# Single replacements in a nanobody designed against a MerR family regulator

The target was a MerR family transcriptional regulator from Bacillales, possibly represented by just one domain. The binder was a 126-residue nanobody (VHH), numbered sequentially along its chain rather than by an antibody scheme.

Target sequence: MYTVKEVAKKLELSEHAVRYYTDMELIPGVVRDSNNARLFNEESLNWLVGVKILKQCGMSLEDIKTYIDLCLEGDSTIQERYEIIRRQKERALLQLQEAKHRADYMEAKADYYLSIIKGDIVDGSNPAKWALENPAVPDFGLAAAAAKTQQR

Starting design: QVQLQESGGGLVQAGGSLTLSCAVSGLDLDKYVIGWFRQAPGKEREFVAAIIWSIGSTYYTDSVKGRFTISRDNAKNTVFLQMNSLKPEDTAVYYCAAADKNDPDPDMNFSSFDYWGQGTQVTVSS

Predicted structure:
Amino acid sequence: MYTVKEVAKKLELSEHAVRYYTDMELIPGVVRDSNNARLFNEESLNWLVGVKILKQCGMSLEDIKTYIDLCLEGDSTIQERYEIIRRQKERALLQLQEAKHRADYMEAKADYYLSIIKGDIVDGSNPAKWALENPAVPDFGLAAAAAKTQQR
Amino acid sequence: QVQLQESGGGLVQAGGSLTLSCAVSGLDLDKYVIGWFRQAPGKEREFVAAIIWSIGSTYYTDSVKGRFTISRDNAKNTVFLQMNSLKPEDTAVYYCAAADKNDPDPDMNFSSFDYWGQGTQVTVSS
Repeated sequence: MYTVKEVAKKLELSEHAVRYYTDMELIPGVVRDSNNARLFNEESLNWLVGVKILKQCGMSLEDIKTYIDLCLEGDSTIQERYEIIRRQKERALLQLQEAKHRADYMEAKADYYLSIIKGDIVDGSNPAKWALENPAVPDFGLAAAAAKTQQR
Repeated sequence: QVQLQESGGGLVQAGGSLTLSCAVSGLDLDKYVIGWFRQAPGKEREFVAAIIWSIGSTYYTDSVKGRFTISRDNAKNTVFLQMNSLKPEDTAVYYCAAADKNDPDPDMNFSSFDYWGQGTQVTVSS
């Protein structure tokens, strides 16, 4: 059996996090000793690792609890558990797409500045200069990003 | 309209006691963690204490354990911070804050809290 302090060290969690997850009733099989201290076995450690991972993947504690309760019901809930994980997969894929769009924008902006540094073009994307020289539509390097994406 | 209203701050001698109150309106408190944070001049806002409203579980930063007690009054939608054995180092503006109990970083980072009060000054003199 492990204490909160031992579990926190073993799993690289704060003691607050270990207590919080058990207080939210996320961890099956946690027991109390005669001093009301929480005690964990290997099974409850495995559940806690699962909670940590699912939380890192962006699941709310409410969804994590629902998922764990379904796991405890057994094989009759496999379809429901799949649906929960499928929805989380869809959310994660959308976040990846959004991150890719941000990365593409920054890549194009970095490439644009490299072209300015090499002397190939003049900086036209500095908002500080737009009112003085040419107040045309600001693009922040987006035109260069679009052209680069089309070449691929 | 969500409102968190702190009261009870003031000047107190070292070794003394003070009780802060935070009245909360506009939230279903059973879904929230209510916490106290503090900010001394020139320092970052730091976690002091928190309570999960629905179940009453409490959390404290190490420097206040045994001296401070967080509690709640369900009938008044109010959270209290009883501060005993006060030290000059406890001098700060104290803020009440609220976070969805399913969302906060369990380490109680201030960035996880969505709603904030205006703060109340606590000054501990030698």

The site centred on a helical stretch of the target carrying H16, A17, Y20, Y21, D23 and M24, together with loop residue S14 and the helical pair L61 and E62. The binder initially engaged it mostly through CDR2 and CDR3. All structures and outcomes here were computed, and none was measured.

## Y59F

Once Y59F was introduced in CDR2, the predicted interaction strengthened. Tyrosine had packed against target H16 and Y20 and hydrogen-bonded to D23. Phenylalanine gave up that bond but extended the packing to R19, suggesting that the ring mattered more than the hydroxyl. Elsewhere, binder D103 gained a salt bridge with target K55, while binder N102 lost its packing on target L61. The replacement was carried forward.

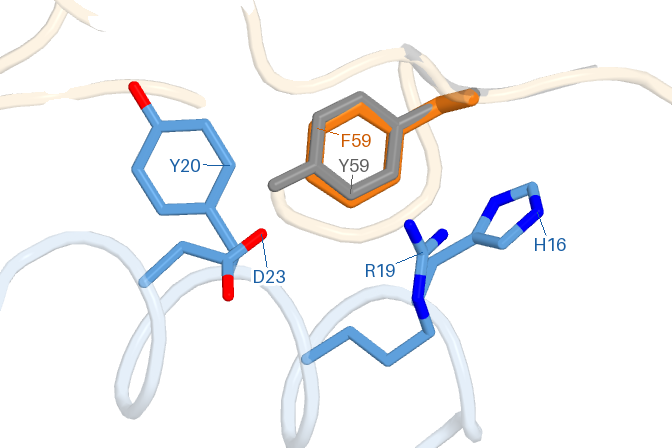
Y59F near target H16, R19, Y20 and D23, with the old side chain in gray, the new one in orange and target residues in blue. In every panel, a dashed line is a polar contact in that particular model; the text goes by what most predictions agree on, which may be fewer bonds.

## I52G

The I52G variant was predicted to bind far more weakly than the running best. This CDR2 isoleucine had rested against target Y20, and with glycine the binder could not be placed reliably. Removing the side chain probably left the aromatic ring without hydrophobic support.

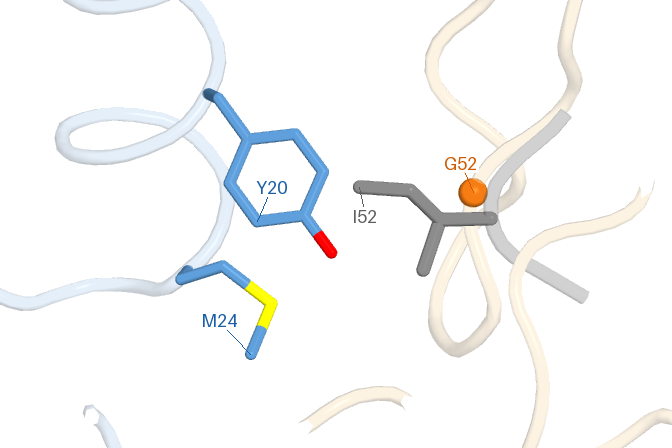
I52G laid onto the earlier design's pose, with target Y20 and M24.

## D103Y

Swapping in D103Y in CDR3 left a much stronger predicted binder. The salt bridge to target K55 gave way to packing on target S60. Binder N102 gained a hydrogen bond to the backbone of target E62, and binder P104 gained packing and a backbone hydrogen bond with K55. A better-seated loop apparently outweighed the lost charge pair. This variant became the running best.

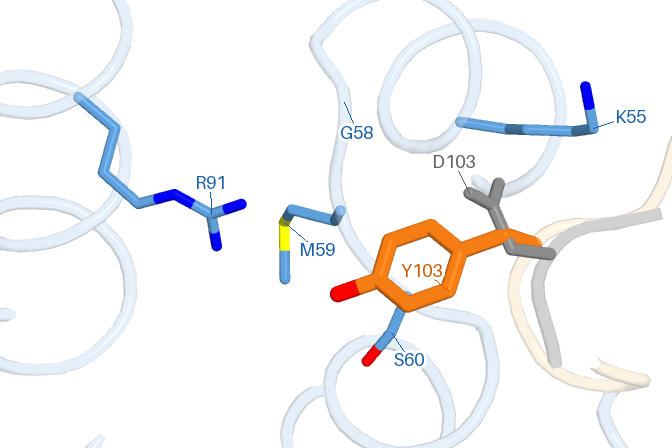
D103Y with target K55, G58, M59, S60 and R91.

## D107N

With D107N installed in CDR3, the binder was predicted to be far inferior. Aspartate had hydrogen-bonded to target S14, whereas asparagine only grazed it. Since the two are similar in size, the charged carboxylate was probably the better partner for the serine.

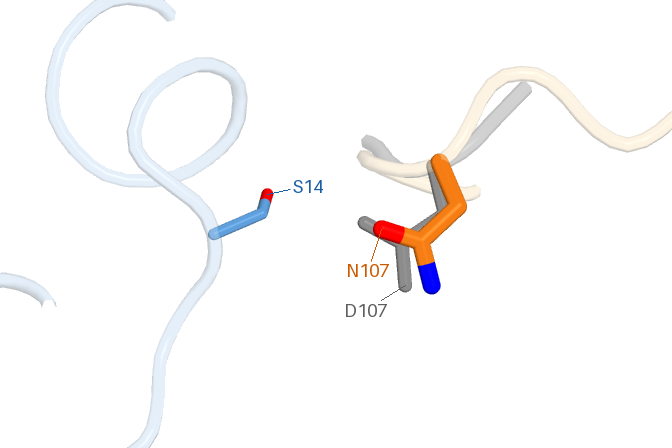
D107N beside target S14.

## N102T

Once N102T was introduced in CDR3, the modelled interaction weakened greatly. Asparagine had shared a backbone-to-backbone hydrogen bond with target L61, bonded to the backbone of E62 and packed on that residue. Threonine yielded no dependable binding arrangement, perhaps because its shorter, branched side chain could not preserve this geometry.

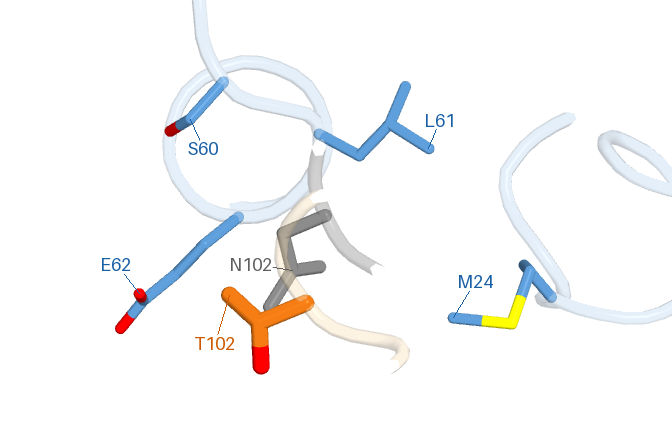
N102T with target M24, S60, L61 and E62.

## T58D

The T58D variant was predicted to bind about as strongly as the running best and was not adopted. This CDR2 threonine had formed a backbone hydrogen bond to target R19, whereas aspartate made no lasting contact. That bond therefore seemed to contribute little by itself.

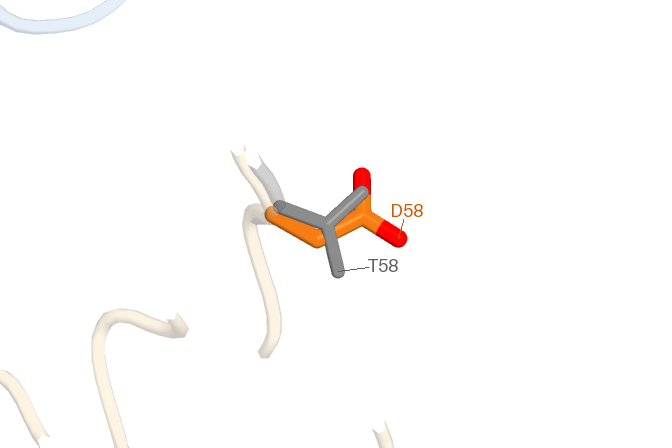
T58D, with no target residue close enough to be drawn.

## S57Y

Swapping in S57Y in CDR2 left a much weaker predicted binder. Serine had sat against target D23 and hydrogen-bonded to it, but the tyrosine complex could not be modelled with confidence. Although tyrosine also carries a hydroxyl, its ring was probably too bulky for so close an approach.

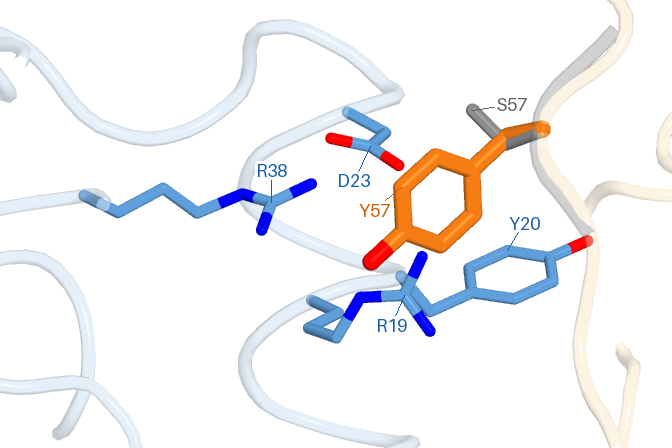
S57Y laid onto the earlier design's pose, with target R19, Y20, D23 and R38.

## D107A

With D107A installed, the binder was expected to be markedly inferior, and its position on the target became uncertain. Alanine has no side-chain group able to replace the aspartate's hydrogen bond to target S14, which likely accounted for the decline.

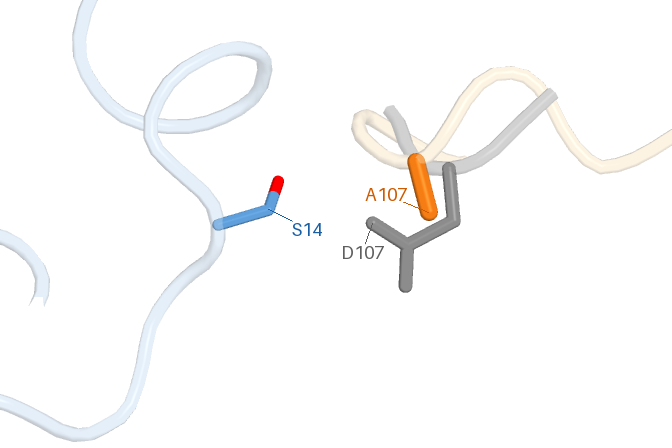
D107A beside target S14.

## D107H

Once D107H was introduced, the predicted interaction weakened sharply, and no trustworthy arrangement emerged. Histidine can form hydrogen bonds, but it is larger than aspartate and lacks its negative charge. Together, the variants at this position suggested that target S14 called for a compact carboxylate.

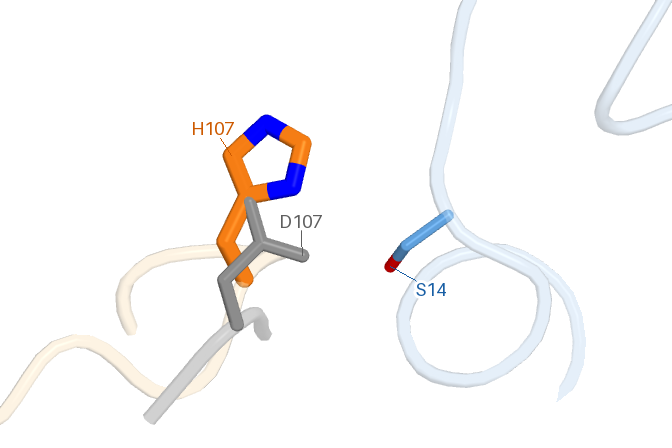
D107H beside target S14.

## P106F

The P106F variant was predicted to bind much more weakly than the running best. This CDR3 proline had lain against target A17, whereas phenylalanine left the binder without a well-defined placement. The large ring may have crowded the helix, or the loop may have needed proline's rigidity.

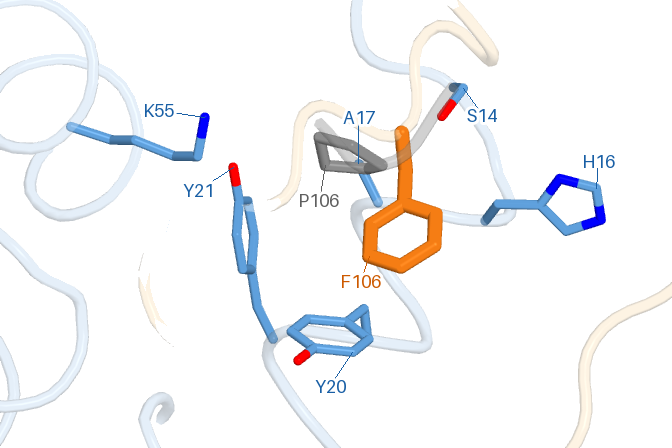
P106F with target S14, H16, A17, Y20, Y21 and K55.

## S111Y

Swapping in S111Y in CDR3 left a weaker predicted binder. Neither serine nor tyrosine touched the target consistently, so the contacts did not explain the result.

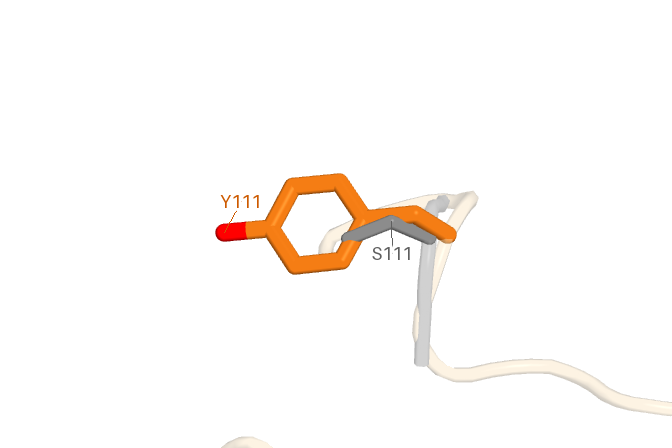
S111Y, with no target residue near enough to be shown.

## P104Y

With P104Y installed in CDR3, the binder was predicted to be inferior. Proline had packed on target Y20, K55 and L61. Tyrosine kept the backbone hydrogen bond to K55 but packed on H16 and Y20, also hydrogen-bonding to H16.

Binder F47 and P106 gained packing on target H16, and binder Y103 gained a backbone bond to K55. However, binder Y60 lost its backbone bond to H16, and binder M108 lost its packing on Y20. The bulky ring apparently rearranged the interface at a net cost.

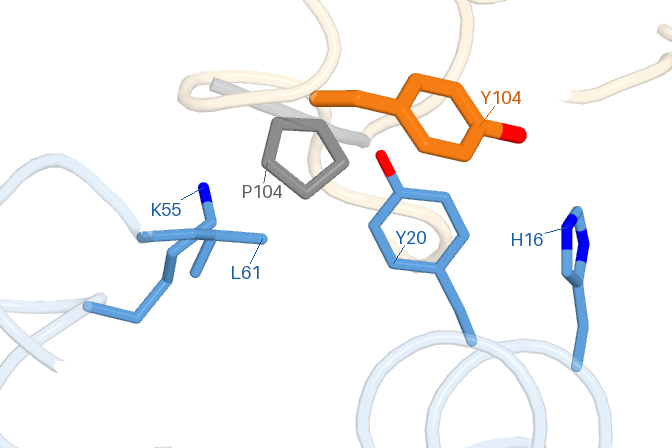
P104Y with target H16, Y20, K55 and L61.

## F59Y

Once F59Y restored the original tyrosine, the computed interaction weakened. The hydrogen bond to target D23 returned, but packing on H16 disappeared, as did the backbone bond from binder T58 to target R19. The hydroxyl may have drawn the ring away from its better packing position.

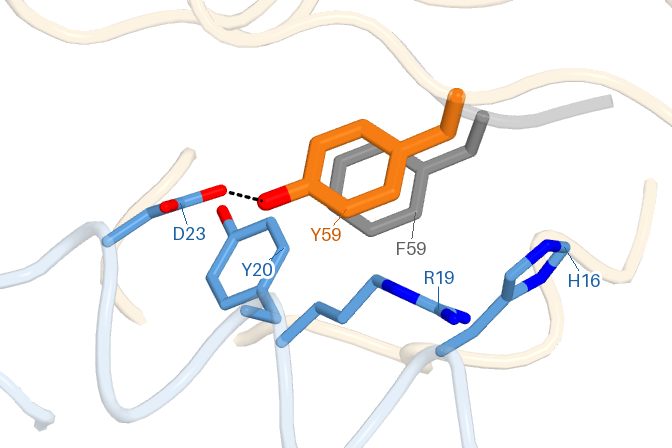
F59Y with target H16, R19, Y20 and D23.

## Y103R

The Y103R variant was predicted to bind far more weakly than the running best. Tyrosine had packed on target S60, while arginine merely brushed L61. Binder P104 lost its packing on target Y20 and L61, and binder P106 gained packing on Y20 and K55. A neutral ring seemed to seat this loop better than either charged residue tried, and arginine may also have been repelled by K55.

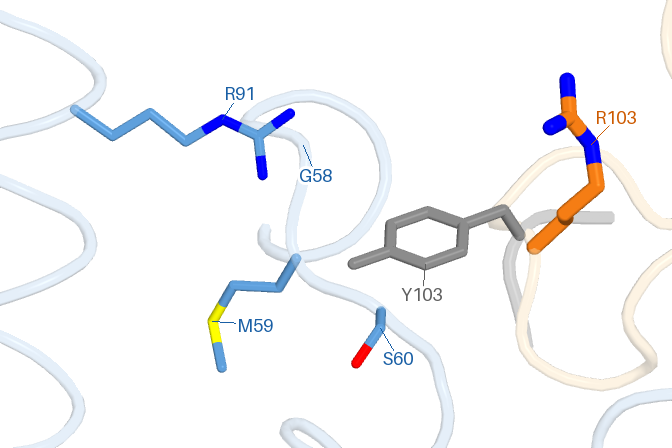
Y103R with target G58, M59, S60 and R91.

## S57N

Swapping in S57N left a far weaker predicted binder, with no reliable docking geometry. Asparagine could in principle replace serine's hydrogen bond to target D23. As with tyrosine, however, the larger side chain probably did not fit the close contact.

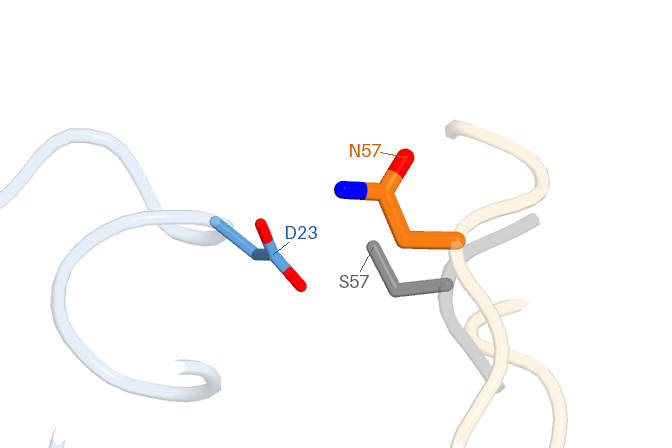
S57N beside target D23.

## F59L

With F59L installed, the binder was expected to be greatly inferior. Phenylalanine had spanned target H16, R19 and Y20, whereas the leucine complex was poorly defined. Hydrophobicity alone seemed insufficient, since both aromatic residues fared better here.

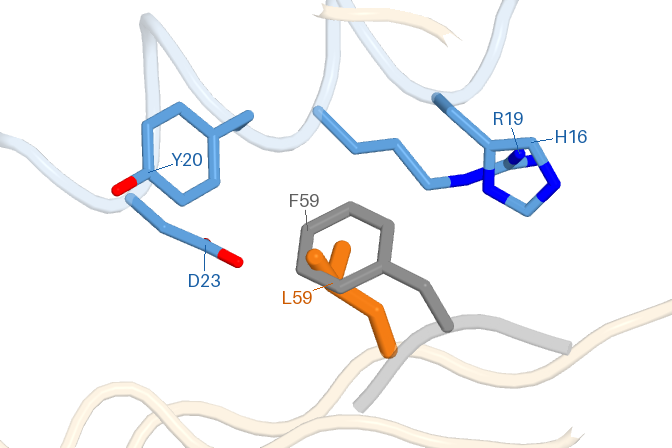
F59L with target H16, R19, Y20 and D23.

## P104A

Once P104A was introduced, the predicted interaction strengthened. Alanine kept the backbone hydrogen bond to target K55 but gave up proline's packing on Y20, K55 and L61, while binder P106 gained packing on Y20. Given the tyrosine result, this position seemed to contribute mainly through its backbone, with a small side chain letting the loop settle. The replacement was kept.

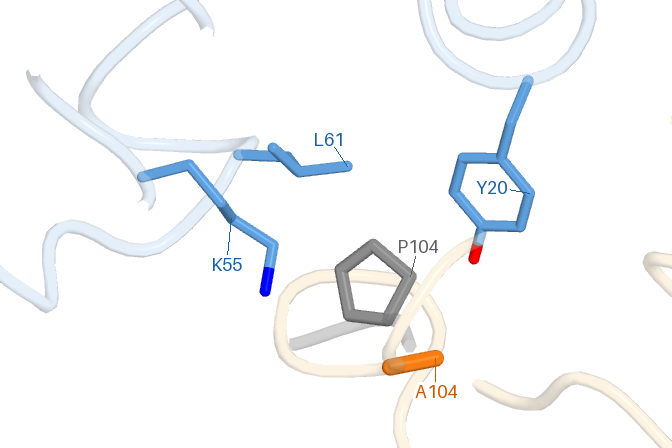
P104A with target Y20, K55 and L61.

## The final design

The best design overall combined Y59F, D103Y and P104A. It was predicted to bind far more strongly than the starting design, through a confidently modelled interface.

Final design: QVQLQESGGGLVQAGGSLTLSCAVSGLDLDKYVIGWFRQAPGKEREFVAAIIWSIGSTFYTDSVKGRFTISRDNAKNTVFLQMNSLKPEDTAVYYCAAADKNYADPDMNFSSFDYWGQGTQVTVSS

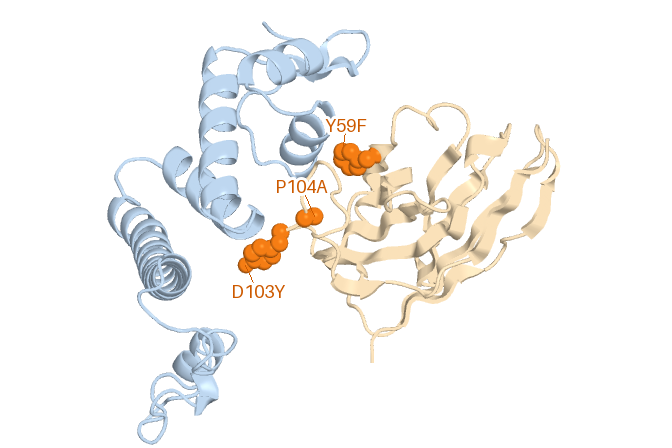
The whole final complex, with the target in pale blue, the binder in pale orange and the side chains that differ from the start as orange spheres.

## What the predictions favored

Target Y20 lay at the centre of the modelled interface, surrounded by binder V33, I52, F59, P106 and M108 and hydrogen-bonded to the backbone of binder K101. Around it, the predictions favored a substantial hydrophobic side chain at binder position 52, an aromatic ring without a hydroxyl at 59, and proline at 106.

The polar contacts favored short, closely matched side chains: binder S57 for target D23, binder D107 for target S14, and binder N102 for the backbone around target L61 and E62. In CDR3, the predictions preferred tyrosine at 103, against target S60, and a small residue at 104, with the backbone of both bonding to target K55.

The changes to avoid were added bulk at binder positions 57, 104, 106 and 111, glycine at 52, leucine at 59, threonine at 102, a charged residue at 103 and loss of the carboxylate at 107. A salt bridge or an extra hydrogen bond did not by itself improve predicted binding, which appeared to depend more on how well the loops fitted the site.